Minibinder variants against molybdopterin synthase sulfur carrier subunit

Target, the bacterial molybdopterin synthase sulfur carrier subunit: MAKVFIPALLHNFTGNVSQIDVDGENVRTVINNLDIEFPGIKEKLVEGHQIKPSISVAVDGNITPMGLLEEVGENSEVHFLPAISGG

Starting binder: DDGEDSVDESIPEGVLEIIKQNKRRIRRTRRRIRRRPTLALLRRLRRHQARFQLYVFRLLSLIDPSVAMDLIFAALDEVKAEAAAEEAAAQ

The two are predicted to dock like this:
Amino acid sequence: MAKVFIPALLHNFTGNVSQIDVDGENVRTVINNLDIEFPGIKEKLVEGHQIKPSISVAVDGNITPMGLLEEVGENSEVHFLPAISGG
Amino acid sequence: DDGEDSVDESIPEGVLEIIKQNKRRIRRTRRRIRRRPTLALLRRLRRHQARFQLYVFRLLSLIDPSVAMDLIFAALDEVKAEAAAEEAAAQ
Repeated sequence: MAKVFIPALLHNFTGNVSQIDVDGENVRTVINNLDIEFPGIKEKLVEGHQIKPSISVAVDGNITPMGLLEEVGENSEVHFLPAISGG
Repeated sequence: DDGEDSVDESIPEGVLEIIKQNKRRIRRTRRRIRRRPTLALLRRLRRHQARFQLYVFRLLSLIDPSVAMDLIFAALDEVKAEAAAEEAAAQ
């Protein structure tokens, strides 16, 4: 299972759950399984067919531009973070 | 170095091939970084990731986005299977 770290801005949505283990071999599947646990959370993270521009995804400590398509390992850590603007 | 020279970027099949090629390059570059990380390899990884993302966006604009995503995930599964077969053959 991947360990998903939920950002503080969504903790009232999850009932103060800050991390949860979910199955998934990619970020899309992880988000879909997260939405099963917290119905409606997918709409907070995804717009259409991409991660919302306001959200960054990190898998195993690496922020990735691949979004939903990034591979997730069996013991990976997935963080959803507010996007860092500019550079 | 892996066959992207003759790919027609104006049609969905060509775009999908470029996506696969960049995914292969990402996997290869990540493997090299695990052995010996260098700034050059990190810049190469970032370049391949940027090109991958660009062509994903292009495919989403050429065809129905739901179909495009299904095709992309199927293509990535193919790349994953190629990598697994290559590893098994190297024993």

Every structure and effect here comes from comparing computed models, and none is measured.

Step 1 is F52Y/D70S. Binder F52 rests against target M66 and L69, and binder D70 grazes target R28. With both substitutions, recognition of the target is predicted to deteriorate, so the parent sequence stays. The variant has no reliable pose. A buried hydroxyl or the loss of an acid near R28 could be responsible.

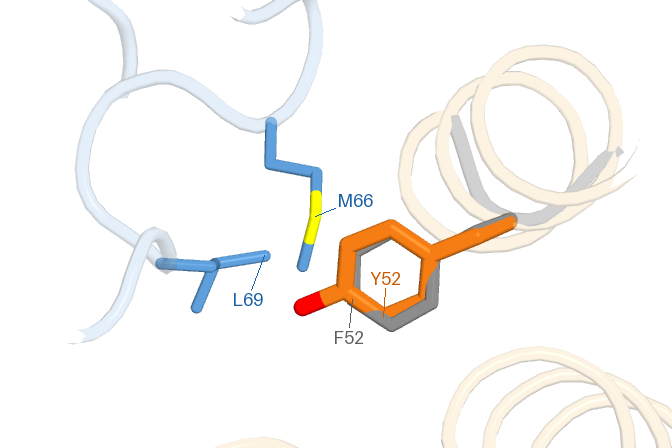
F52Y laid onto the parent's pose by target M66 and L69, with the old side chain gray, the new one orange and target residues blue. The close-ups each come from a single predicted structure, whose polar contacts are dashed; the description keeps to bonds found in a majority of the models.

Step 2 is Q53F/L60S. Binder Q53 lies against target P65 and hydrogen-bonds to its backbone, while binder L60 contacts target Q50. Next to the parent sequence, the variant is predicted to bind worse and is dropped. Its placement is uncertain, and the effects of enlarging one side chain and shrinking the other cannot be separated.

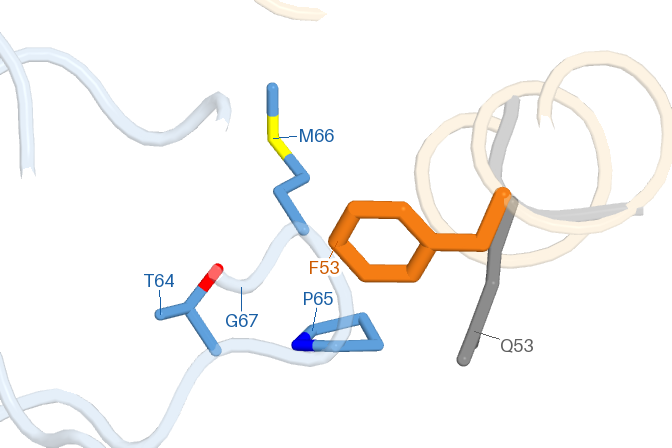
Q53F overlaid on the parent's pose, with target T64, P65, M66 and G67.

Step 3, F57R, replaces a helix 2 residue that only brushes target Q50. The substitution strengthens predicted binding and enters the parent sequence. Arginine makes equally little contact, so the contacts do not explain the gain. A polar residue may simply suit this edge better.

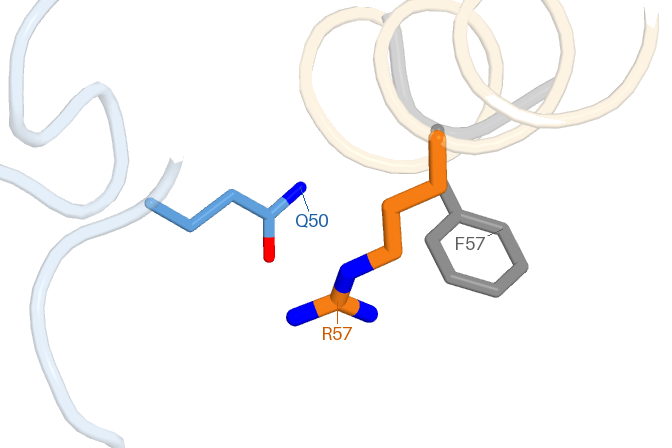
F57R beside target Q50.

Step 4, L60R, changes a leucine that now only grazes target Q50. Modelled recognition deteriorates sharply, and leucine stays. No dependable pose emerges, but a long, charged side chain may be hard to accommodate one turn from binder R57.

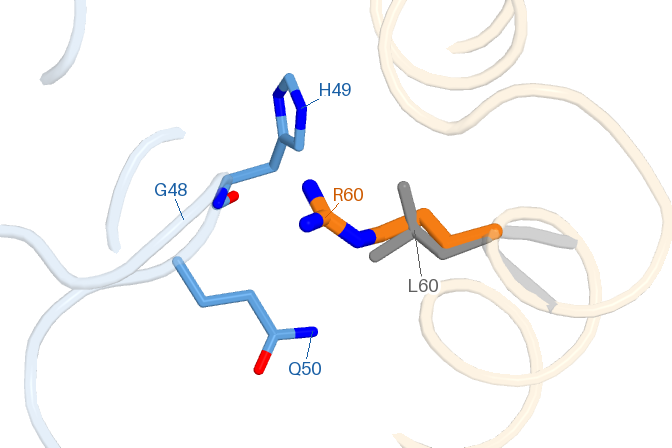
L60R laid onto the parent's pose near target G48, H49 and Q50.

Step 5 is I26F, in helix 1, where isoleucine sits against target M66. The variant is predicted to bind far worse than the parent sequence and is set aside. It cannot be placed reliably, perhaps because the rigid ring crowds M66.

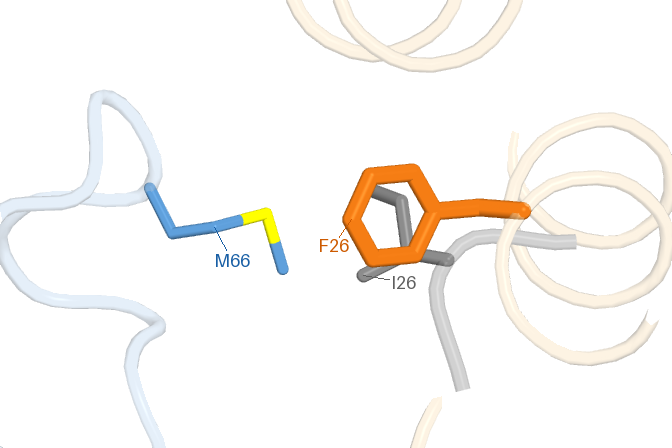
I26F beside target M66.

Step 6 is K23Y/R57N. Binder K23 contacts target M66 and forms a salt bridge with target E71, while binder R57 skims target Q50. The pair strengthens predicted binding and is carried forward. Y23 keeps the M66 contact without the salt bridge, and N57 hydrogen-bonds to Q50. Aromatic packing, the short amide's fit, or both could account for the gain.

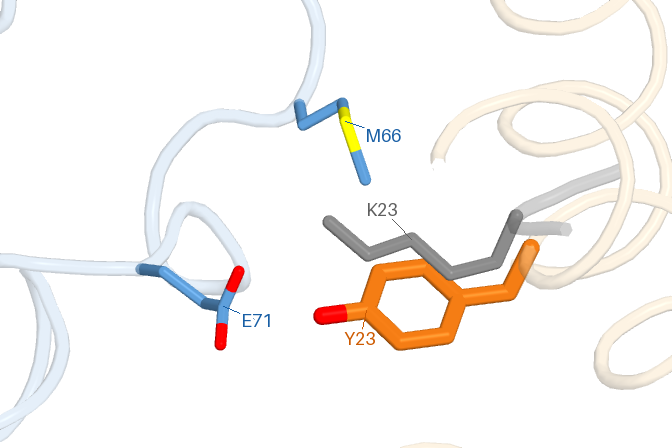
K23Y with target M66 and E71.

Step 7, Y23R, removes the ring lying against target M66. Recognition is expected to deteriorate, so tyrosine stays. Arginine touches M66 and restores the salt bridge to target E71, which suggests that a ring is worth more here than a charge pair.

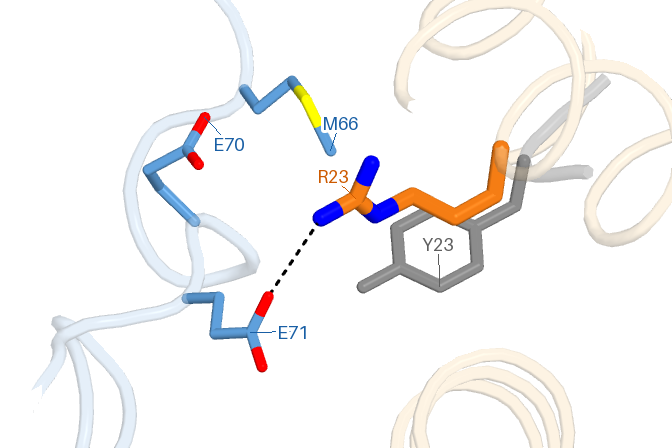
Y23R with target M66, E70 and E71.

Step 8, V56Y, alters a helix 2 valine that meets target L69. Compared with the parent sequence, the variant has far worse predicted binding and is dropped. It has no trustworthy pose, and tyrosine is probably too large for the space beside L69.

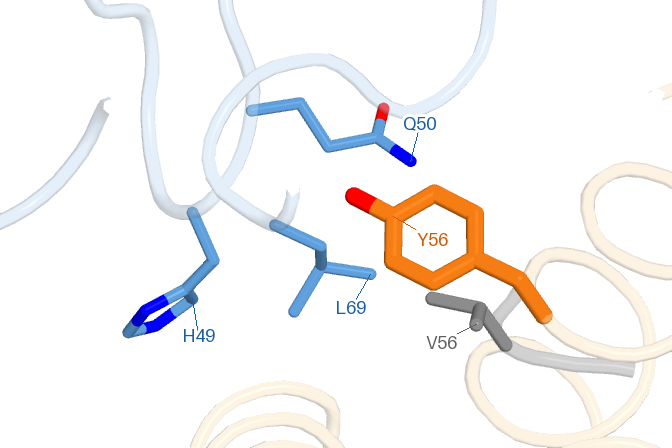
V56Y with target H49, Q50 and L69.

Step 9, K80E, reverses the charge of a helix 3 residue in marginal contact with target E71. This greatly weakens predicted binding, and lysine stays. The pose is uncertain, but repulsion from the acidic target E70 and E71 is a plausible cause.

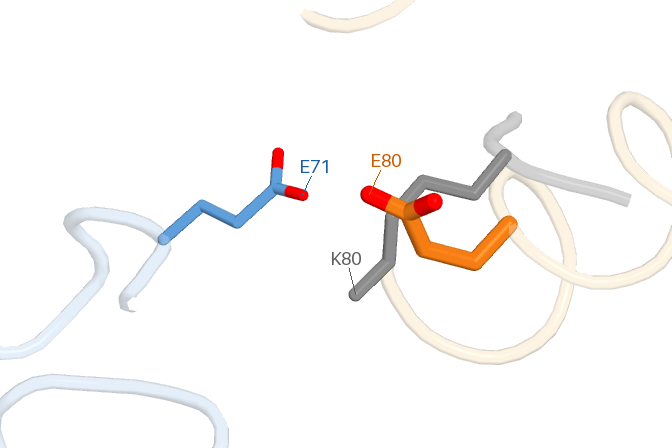
K80E near target E71.

Step 10 is Q53M. In the current parent sequence, the glutamine only brushes target Q50, P65 and M66. With methionine, predicted recognition improves greatly, and the substitution is kept. M53 settles against P65 and M66, and binder Q49 also gains contact with M66. A flexible, nonpolar side chain seems to match this hydrophobic stretch of loop better than an amide does.

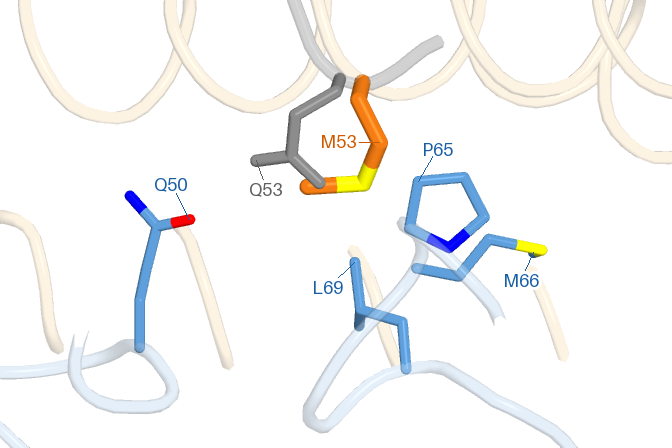
Q53M with target Q50, P65, M66 and L69.

Step 11 is F52M/L76I. Binder F52 spans target M66 and L69, and binder L76 also meets L69. The variant is predicted to bind worse than the parent sequence, which stays. I76 still touches L69, but M52 reaches only M66. Binder M53 trades target P65 for L69, binder Y23 loses target M66, and binder M69 loses target L68. The ring may organize the surrounding packing, though neither substitution is tested alone.

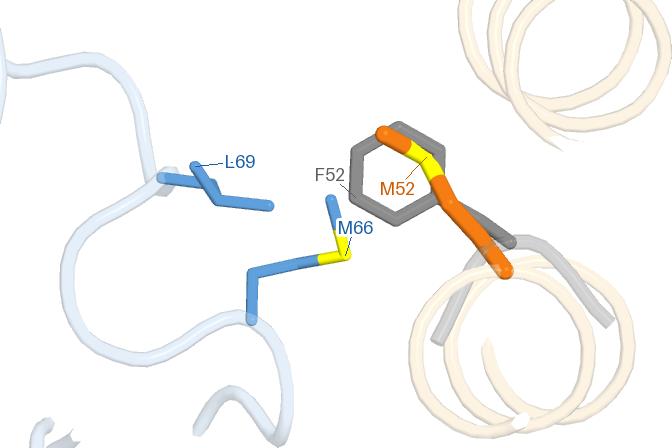
F52M with target M66 and L69.

Step 12, Y23F, removes the hydroxyl from a tyrosine that contacts target M66 and now hydrogen-bonds to target E71. This leaves predicted binding about as it is, and the parent sequence keeps tyrosine. F23 rests against both residues, while contact with target L68 passes from binder M69 to binder F73. The ring appears to matter more than the hydrogen bond.

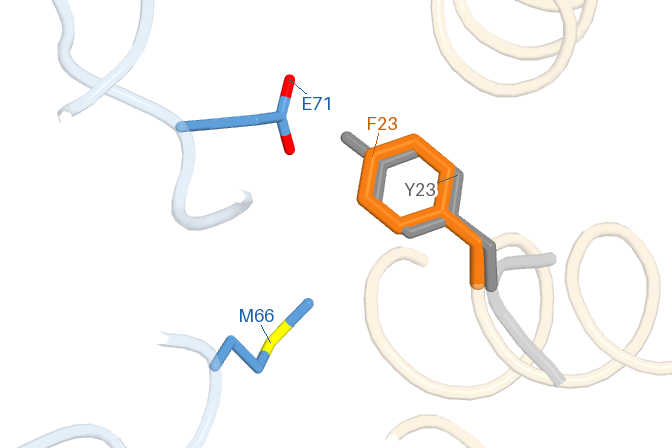
Y23F with target M66 and E71.

Step 13 is M53F/S66L. Binder M53 covers target P65 and M66, and binder S66 grazes target H49. With both changes, recognition is expected to deteriorate sharply, so neither is kept. No reliable pose results. Phenylalanine may be too rigid at position 53, but as in step 2, a second substitution clouds the cause.

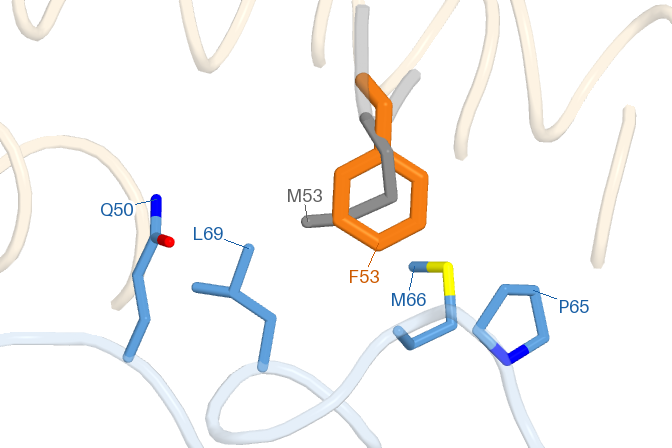
M53F with target Q50, P65, M66 and L69.

Step 14 is R27H/M69V. Binder R27 forms a salt bridge with target E71, and binder M69 reaches target H49, L68 and L69. Against the parent sequence, the variant is predicted to bind far worse and is dropped. H27 scarcely reaches E71, and V69 retains only H49. Both side chains seem too short, and either could explain the loss.

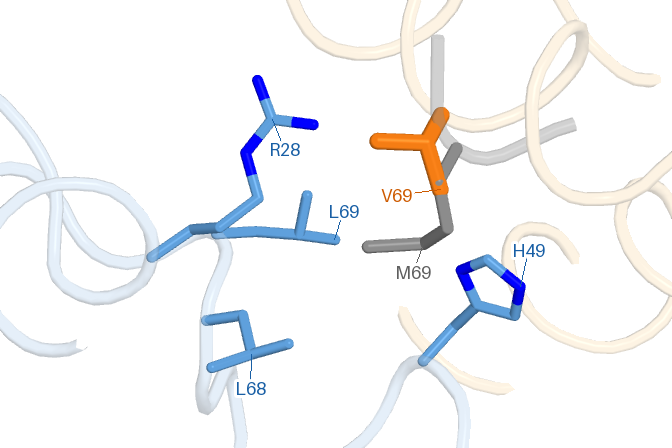
M69V with target R28, H49, L68 and L69.

Step 15 is Q49S/I72M. Binder Q49 lies against target P65 and M66, and binder I72 against target L69. The pair greatly weakens modelled binding and is not kept. S49 holds only P65, M72 still meets L69, and binder R30 gains a hydrogen bond to target T64. Reduced cover of M66 or a poorer fit at L69 may outweigh that bond.

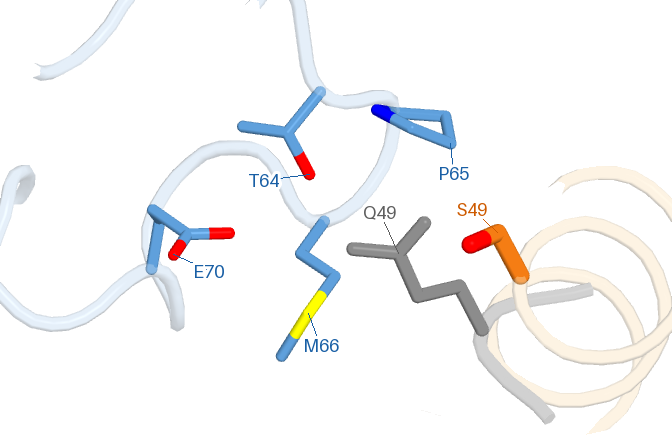
Q49S with target T64, P65, M66 and E70.

Step 16, R43A, trims a helix 2 arginine with no consistent target contact. Predicted recognition continues essentially unaltered, and the parent sequence stays. Alanine makes no lasting contact either, as expected for a position outside the interface.

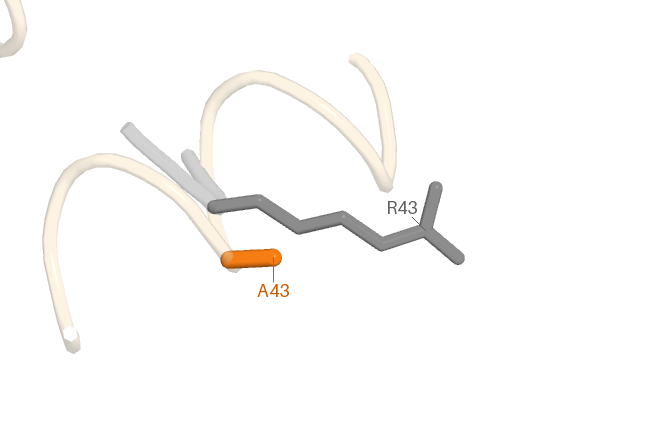
R43A, with no target residue close enough to draw.

The best design overall comes from step 10 and carries K23Y/Q53M/F57N relative to the start. Its interface is modelled with confidence, and it is predicted to bind far better than the starting binder.

Final sequence: DDGEDSVDESIPEGVLEIIKQNYRRIRRTRRRIRRRPTLALLRRLRRHQARFMLYVNRLLSLIDPSVAMDLIFAALDEVKAEAAAEEAAAQ

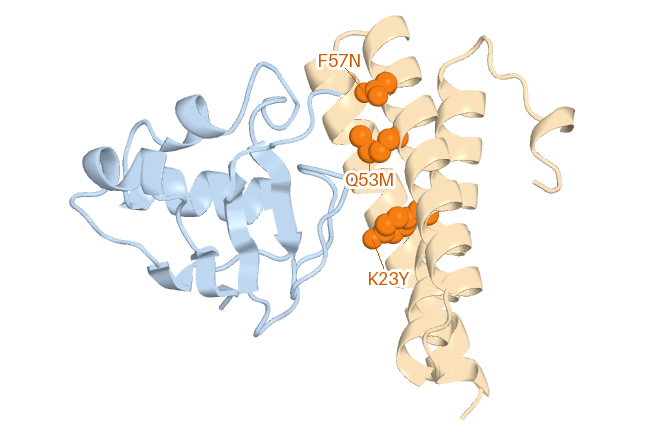
The final complex, with the target pale blue, the binder pale orange and side chains that differ from the start as orange spheres.

The predictions favor a binder that fits closely around the hydrophobic loop residues P65, M66 and L69 of the target. Around P65 and M66, this means an aromatic ring at binder position 23 and a flexible methionine at 53, supported by binder I26, Q49 and F52. Target L69 is enclosed by the nonpolar binder residues F52, V56, M69, I72, F73 and L76, though most of these are tested only in pairs and F73 is never varied.

At the rim, the favored design is polar. Binder R27 and R30 pair with target E71 and E70, binder D70 pairs with target R28, and binder N57 hydrogen-bonds to target Q50, which binder L60 also contacts. The predictions disfavor bulky rings at binder positions 26 and 56, arginine at 60 and an acid at 80. With less certainty, since the evidence comes from paired substitutions, they also disfavor replacing binder F52, putting phenylalanine at 53, or shortening the side chains at 27, 49 and 69.